Designing a Minibinder for QueD

How does a small protein grip a surface that mixes grease with charge? That is the problem posed by this site on QueD, a bacterial enzyme of queuosine biosynthesis. Nonpolar side chains sit among acidic ones on helices and a neighbouring loop, so a binder has to cover the former without stranding the latter away from water.

The target sequence: MSDATIFVRFTFAGFHRWAGAPAGRSYLADRHRHLFHVEVRMQVAHDDREVEFHDLQDEARVIFEAFSVNGHFGSHSCEMLGRELGSALVEHYQRPVSVIVSEDGECGAQVEVAPA

The starting binder, 74 residues long: SDEDLSPDELIEAILDELERRFRYVYRMLLASVGNSREELRRALREAHRRGRLRSGKERIQDAVRIIKAAGAAR

Structure prediction before any mutation:
């Protein structure tokens, strides 16, 4: 492994859902939105574009959205979302991954995930 | 281009891309609909009929959103 780390960042507009909102109206009743800021860091085997970071970014974005239903993440914390994204990427790349998930770029969590 | 594809051809292209390039997500989506690729097709056909399946750059994210919603309704 090289000592170099690549990183990718993206945003995702999601919804925080109040407890007790009717399921059929959750997206209408939920006025609380977050712009999630997501960062993924990953070590590479060598310095010559071993992992194409636009591909990593596209993959991470698709995975992150897939944790939601219609942009709603339910009760998942930033720690949980970071751990789930990190785990999915570790399954693919079989190397340690660092994930930061923040709400509105202001508060969040950093999770380190490693292969088993 | 995606604009030249029939609805069924577009749907298969989307599912093939999910399976090839986004395998983790593809497995998650299959699990959400009882591990049936036909149920994935059904969800995307319904969305296409309602004008909710776009071609082009966002087709993968649209498909994920559509299938996740269909699985949640089960």
């Amino acid at each position: 492994m090289s000592d170099a780390t690549i990183f990718v960042r993206f945003t995702f507009a999601g919804f925080h859902r109040w407890a007790g909102a009717p399921a059929g109206r959750s997206y209408l009743a939920d006025r609380h939105r977050h712009l999630f800021h997501v960062e993924v860091r990953m070590q590479v085997a060598h310095d010559d574009r071993e992992v194409e970071f636009h591909d990593l970014q596209d993959e991470a974005r698709v995975i992150f959205e897939a944790f939601s239903v219609n942009g709603h993440f339910g009760s998942h914390s930033c720690e949980m979302l970071g751990r789930e994204l990190g785990s999915a990427l570790v399954e693919h790349y079989q190397r340690p991954v660092s994930v930061i998930v923040s709400e509105d770029g202001e508060c969040g969590a950093q999770v380190e995930v490693a292969p088993a | 281009s995606d604009e030249d594809l029939s609805p069924d051809e577009l749907i298969e292209a989307i599912l093939d891309e999910l399976e090839r390039r986004f395998r983790y997500v593809y497995r998650m989506l299959l699990a959400s609909v009882g591990n049936s690729r036909e149920e994935l097709r059904r969800a995307l056909r319904e969305a296409h009929r309602r004008g909710r399946l776009r071609s082009g750059k966002e087709r993968i994210q649209d498909a994920v959103r559509i299938i996740k919603a269909a699985g949640a309704a089960r």

All structures here are computed, and so is every verdict on whether binding rises, falls or holds; none is measured.

The binder meets the target with its second helix, the loop just before it, and its fourth helix. Each design makes replacements in the binder and is compared with the reference, the best design so far.

Compared with the reference, does V64F improve binding?

Result: No, predicted binding declines sharply. The binder's Val64, on helix 4, rests against target Ala66. With phenylalanine there, no reliable complex emerges. A likely reading is that the ring is too bulky for a spot where the helices approach closely.

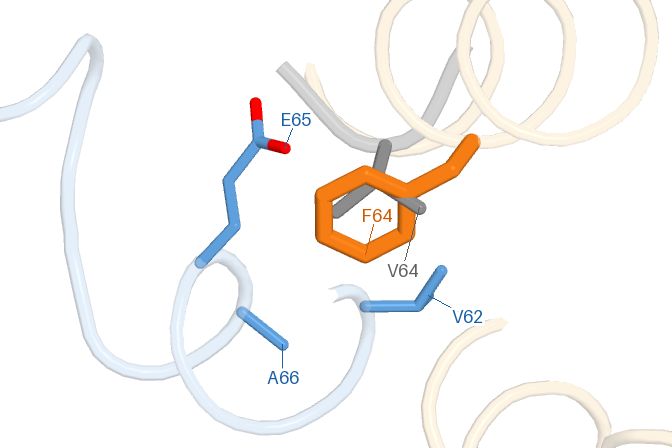
V64F near target Val62, Glu65 and Ala66, with the old side chain gray, the new one orange and target residues blue. The close-ups each come from a single predicted structure, whose polar contacts are dashed; the text follows the consensus of the predictions, so the two can differ.

Is it true that R21L leaves binding unaffected?

Result: No, binding is expected to drop steeply. The binder's Arg21, on helix 1, has no consistent target contact, yet the leucine version has no dependable bound structure. Contacts do not explain this, though a positive charge may be useful near target Asp55 and Asp58.

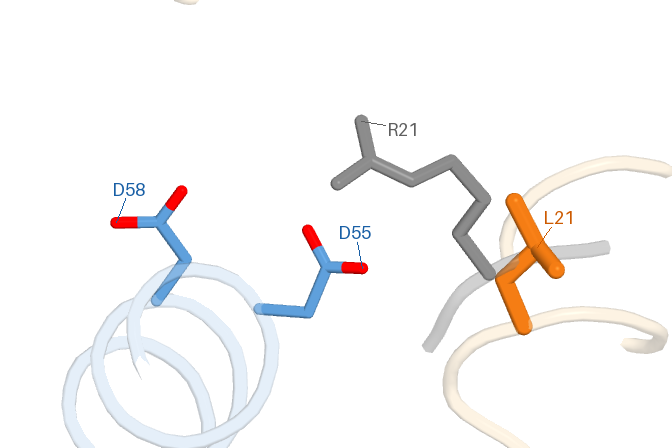
R21L with target Asp55 and Asp58.

Is R21K a better binder, a worse one, or equivalent?

Result: About equivalent in the prediction, so arginine stays. Lysine only grazes target Glu59, but it preserves the charge that leucine removed. That fits a role for general attraction to the acidic surface.

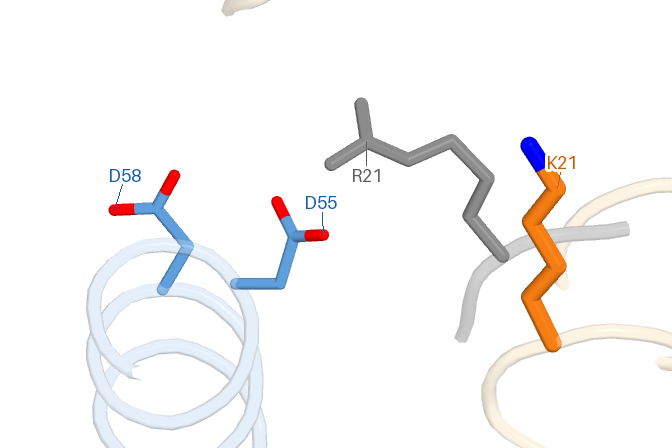
R21K with target Asp55 and Asp58.

Is binding diminished in the Q61Y design?

Result: No, modelled binding is enhanced. On helix 4, the binder's Gln61 hydrogen-bonds to target Glu65. Tyrosine gives up that bond and lies against target Arg61 and Val62, while the binder's Val64 gains contact with target Glu65. A broad ring covering valine and part of an arginine is plausibly worth more than a hydrogen bond that competes with water. This design becomes the reference.

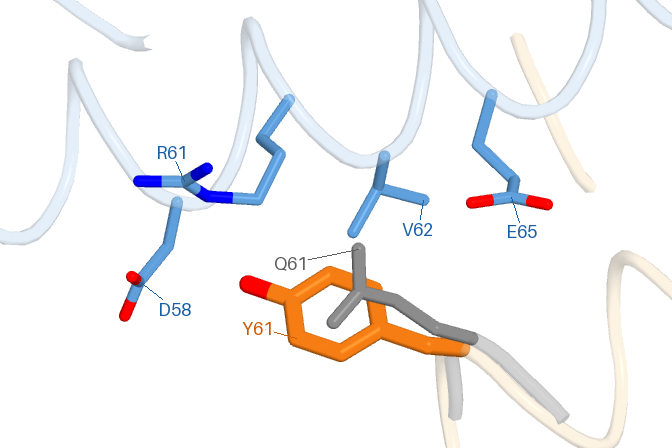
Q61Y with target Asp58, Arg61, Val62 and Glu65.

Would the binder bind better or worse after F22S?

Result: Worse, by the prediction. The binder's Phe22, in the loop before helix 2, covers target Glu59 and Val62. Serine only brushes these and target Ile63, and the binder's Ile60 loses target Val62. New contacts from the binder's Arg21 to target Asp58 and its Tyr24 to target Ile63 apparently cannot make up for the missing ring.

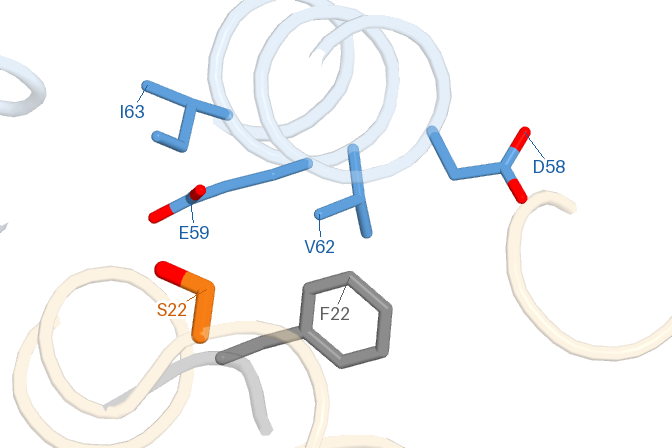
F22S with target Asp58, Glu59, Val62 and Ile63.

Does Y24F improve on the reference?

Result: No, computed binding declines. The binder's Tyr24, on helix 2, sits against target Ala88. Phenylalanine keeps that contact and adds target Ile63, so packing does not account for the loss. The hydroxyl may simply suit a position close to target Glu91.

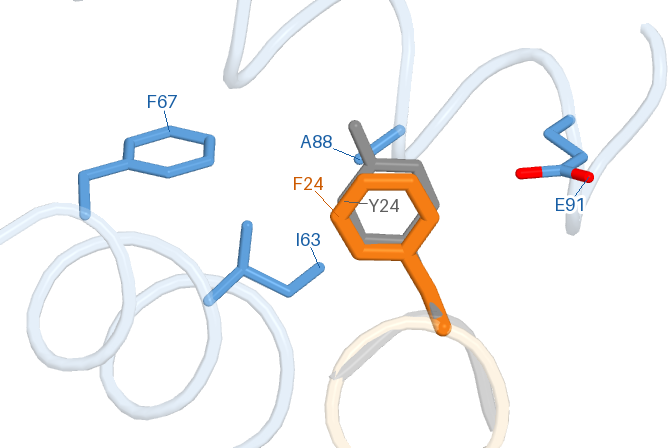
Y24F with target Ile63, Phe67, Ala88 and Glu91.

Would binding be unchanged by K68M?

Result: No, a large drop is predicted. The binder's Lys68, on helix 4, leans on target Ala66 and hydrogen-bonds to its backbone. Methionine merely skims target Ala66, Ser68 and Val69. Backbone carbonyls near the end of a helix welcome a positively charged donor, and methionine, though similar in length, offers none.

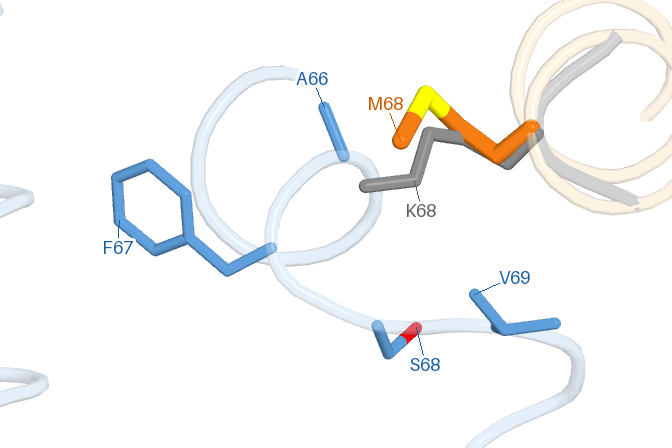
K68M with target Ala66, Phe67, Ser68 and Val69.

How does R27M compare: better, worse or equivalent?

Result: A worse binder in the model. The binder's Arg27, on helix 2, forms a salt bridge with target Glu91. Methionine finds no lasting partner, and the binder's Ile60 also slips off target Val62. Losing the charge pair is the simplest explanation.

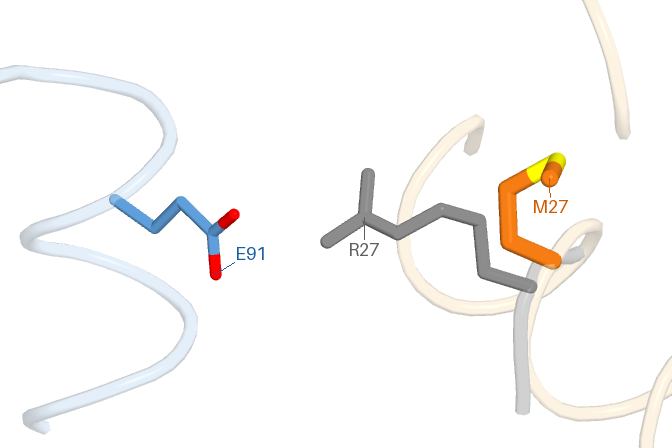
R27M with target Glu91.

Does F22Y+A72L diminish binding?

Result: Yes, predicted binding is diminished. The binder's Tyr22 covers target Glu59 and Val62 just as phenylalanine did, and its Leu72, on helix 4, meets target Val69 just as alanine did. The contacts leave the decline unexplained, and neither replacement can be singled out.

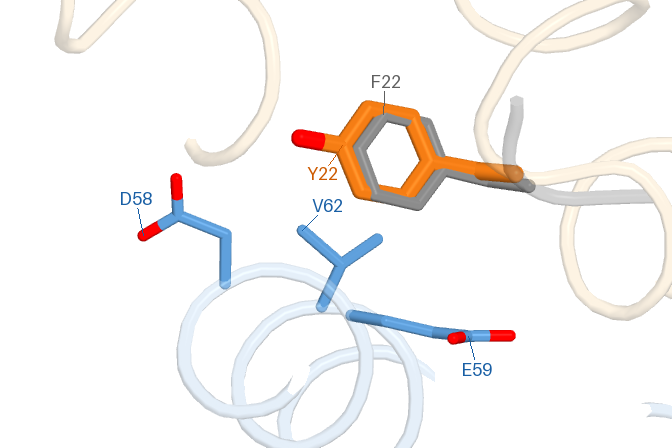
F22Y, from F22Y+A72L, with target Asp58, Glu59 and Val62.

Is binding better or worse after M28F+Y61M?

Result: Much worse, as computed. In the reference, the binder's Met28 on helix 2 nestles against target Ala66 and Phe67, and its Tyr61 covers target Arg61 and Val62. The new design cannot be placed with confidence. A rigid ring might fit poorly at 28, or the ring at 61 might be missed; this pair cannot tell us which.

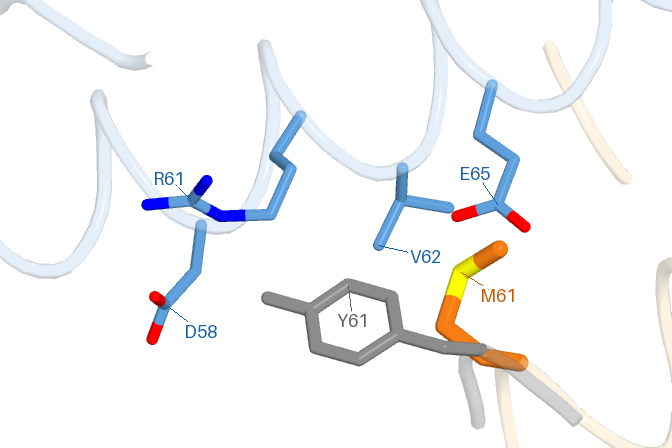
Y61M, from M28F+Y61M, with target Asp58, Arg61, Val62 and Glu65.

Set against the reference, does K68L bind better?

Result: No, predicted binding falls a long way, and the bound arrangement becomes uncertain. Like methionine, leucine cannot supply the binder's hydrogen bond to the backbone of target Ala66. The two results together suggest that a greasy chain is not enough here.

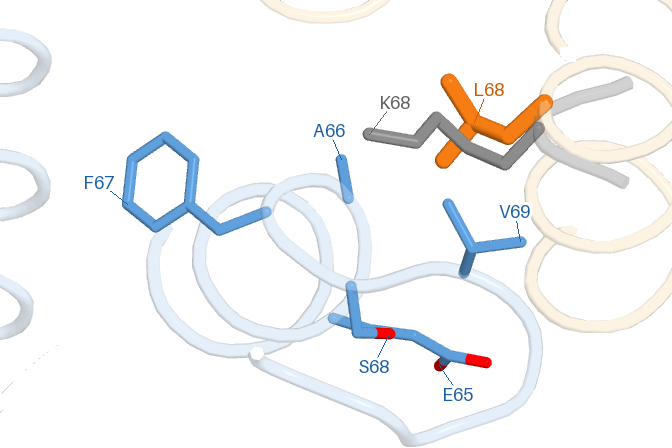
K68L with target Glu65, Ala66, Phe67, Ser68 and Val69.

Is it true that R65E makes no difference to binding?

Result: No, modelled binding drops heavily. The binder's Arg65, on helix 4, lightly touches target Glu65 and Asn70, and glutamate keeps only the faint Asn70 contact. The binder's Lys68 gains a hydrogen bond to the backbone of target Ser68, but its Met28, Val64 and Ala72 lose target Phe67, Glu65 and Val69, respectively. Repulsion between the binder's new glutamate and the target's Glu65 may be shifting the interface.

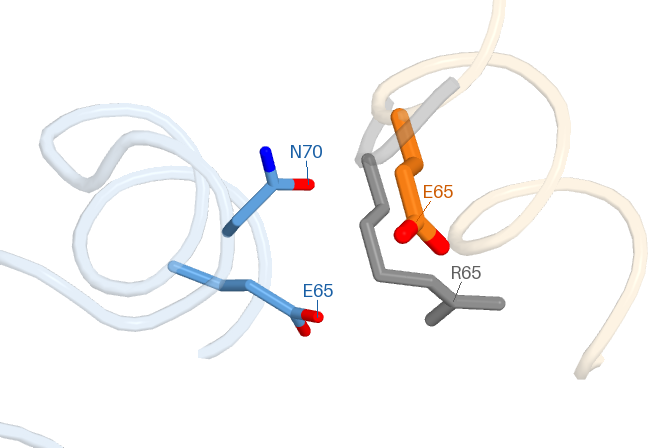
R65E with target Glu65 and Asn70.

Is V25I better, worse or equivalent?

Result: A far worse binder, by prediction. The binder's Val25, on helix 2, fits against target Val62, Ile63 and Ala66. Isoleucine is just one carbon larger, yet no convincing complex forms in the model. The space is probably already full.

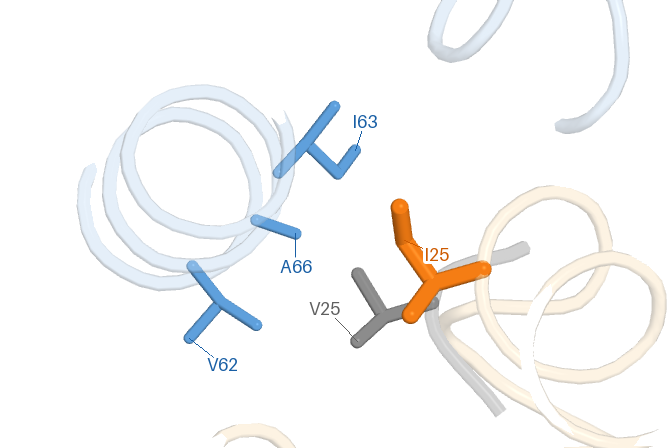
V25I with target Val62, Ile63 and Ala66.

Is binding diminished in the F22Y+A69L design?

Result: No, it is predicted to be enhanced. The binder's Tyr22 retains the contacts with target Glu59 and Val62. On helix 4, its Ala69 scarcely reaches target Val69 and Asn70, whereas leucine settles against both, and its Arg65 now rests on target Asn70 too.

Since F22Y also appeared with A72L, leucine seems better placed at 69 than at 72, perhaps because it fills a gap beside the target's loop. Neither replacement is tested alone, however, so the gain belongs to the pair. Both enter the new reference.

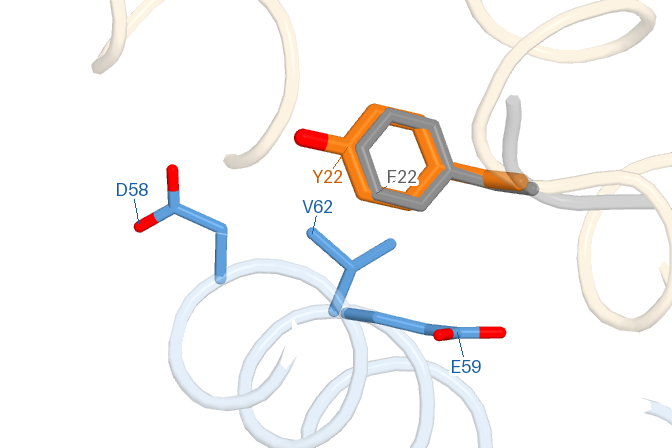
F22Y, from F22Y+A69L, with target Asp58, Glu59 and Val62.

After V25A, would the binder hold the target more tightly or less?

Result: More tightly, in the model. Alanine keeps target Val62 and Ile63 but lets go of target Ala66. The binder's Tyr22 gains target Asp58 and its Tyr24 gains target Ile63, while its Ile60 and Leu69 lose target Val62 and Val69, respectively. Taken with the isoleucine result, this suggests that a smaller side chain lets the neighbouring rings settle closer. The reference now includes V25A.

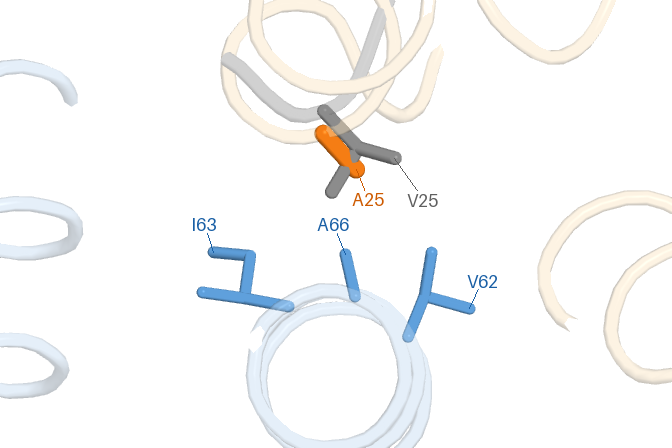
V25A with target Val62, Ile63 and Ala66.

Does Y22V improve binding over the reference?

Result: No, a severe decline is predicted. The binder's Tyr22 spans target Asp58, Glu59 and Val62, and with valine there is no trustworthy bound structure. Valine is nonpolar but short and branched, so, like serine, it probably cannot cover what a ring covers.

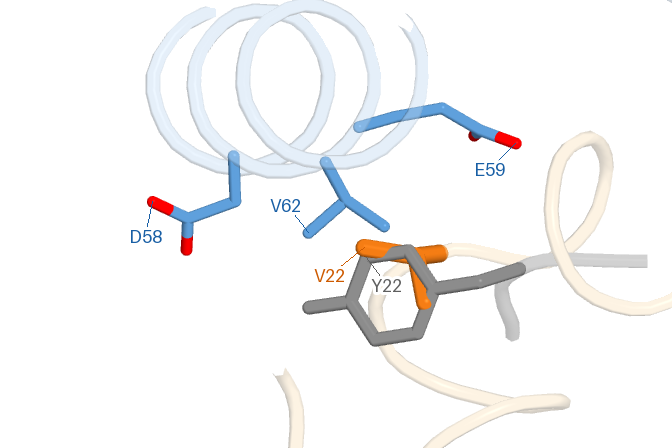
Y22V with target Asp58, Glu59 and Val62.

Would K57E+K68E leave binding unaffected?

Result: No, binding is expected to fall greatly, with no secure placement on the target. The binder's Lys57, on helix 4, lies against target Asp58 and forms a salt bridge with it, while its Lys68 bonds to the backbone of target Ala66. Glutamates would face an acid at one position and a carbonyl at the other. Both look unfavorable, but their effects cannot be separated.

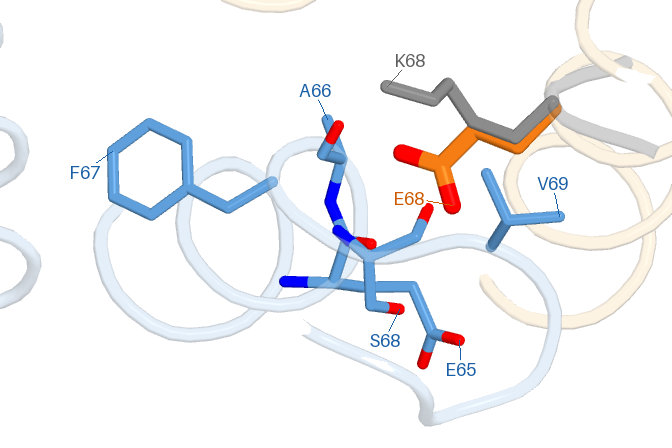
K68E, from K57E+K68E, laid onto the earlier design's pose, with target Glu65, Ala66, Phe67, Ser68 and Val69.

Is R27K+K68V better, worse or equivalent?

Result: Far worse, as modelled, and again the complex is poorly defined. Lysine at binder position 27 keeps the charge but may not reach target Glu91 as arginine does. Valine at 68 cannot donate the hydrogen bond to target Ala66. The earlier losses at 68 make valine a suspect, although R27K may contribute.

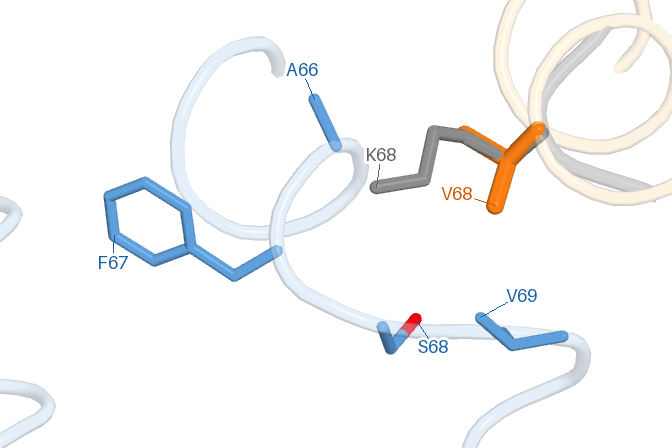
K68V, from R27K+K68V, with target Ala66, Phe67, Ser68 and Val69.

Does Y22E diminish binding?

Result: Yes, predicted binding is greatly diminished, and no credible bound arrangement is found. The replacement removes the binder's ring from target Val62 and puts a negative charge beside target Asp58 and Glu59. Lost packing and repulsion probably both play a part.

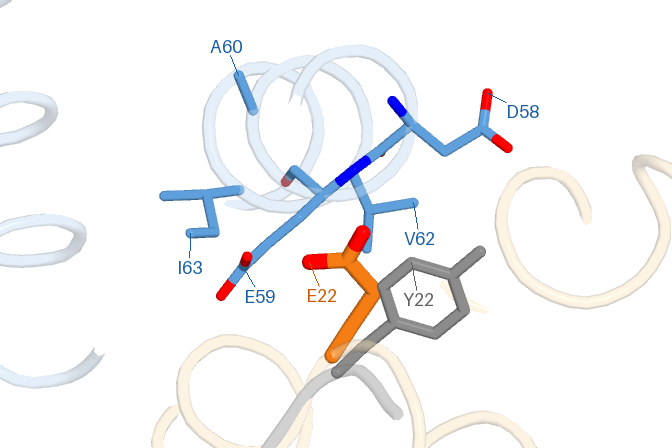
Y22E, laid onto the earlier design's pose, with target Asp58, Glu59, Ala60, Val62 and Ile63.

The best design overall carries F22Y+V25A+Q61Y+A69L. It is predicted to bind far better than the starting binder, and its interface is modelled with confidence.

Its sequence: SDEDLSPDELIEAILDELERRYRYAYRMLLASVGNSREELRRALREAHRRGRLRSGKERIYDAVRIIKLAGAAR

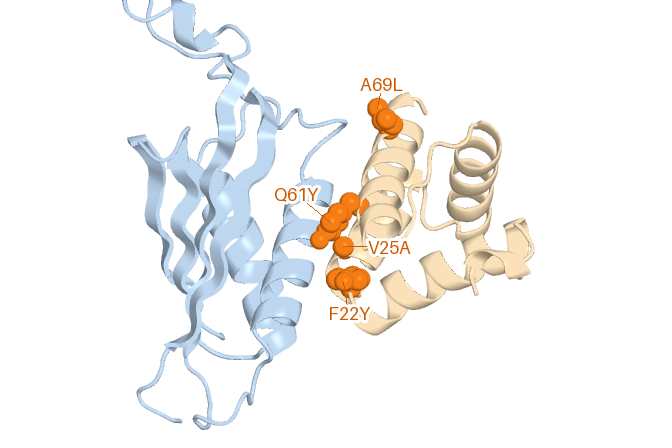
The final complex, with the target pale blue, the binder pale orange and side chains that differ from the start as orange spheres.

So what does QueD want from a binder? The predictions favor close, uncrowded coverage of target Val62, Ile63 and Ala66. On the binder, that means aromatic rings at 22 and 61, tyrosine over phenylalanine at 24, and a small alanine at 25. Valine at 64 and methionine at 28 complete the packing around target Ala66. Beside the target's loop, the favored design has Leu69, which arrived together with Tyr22, and keeps Ala72.

Around this patch, the predictions favor positive charge. In the final model, the binder's Arg21 pairs with target Asp55, its Lys57 with target Asp58 and its Arg27 with target Glu91, while its Lys68 hydrogen-bonds to the backbone of target Ala66. Lysine also serves at 21, and arginine is preferred to glutamate at 65. The changes to avoid, on these predictions, are extra bulk at 25 or 64, loss of the ring at 22, nonpolar replacements at 21, 27 or 68, and new acids facing an already acidic target.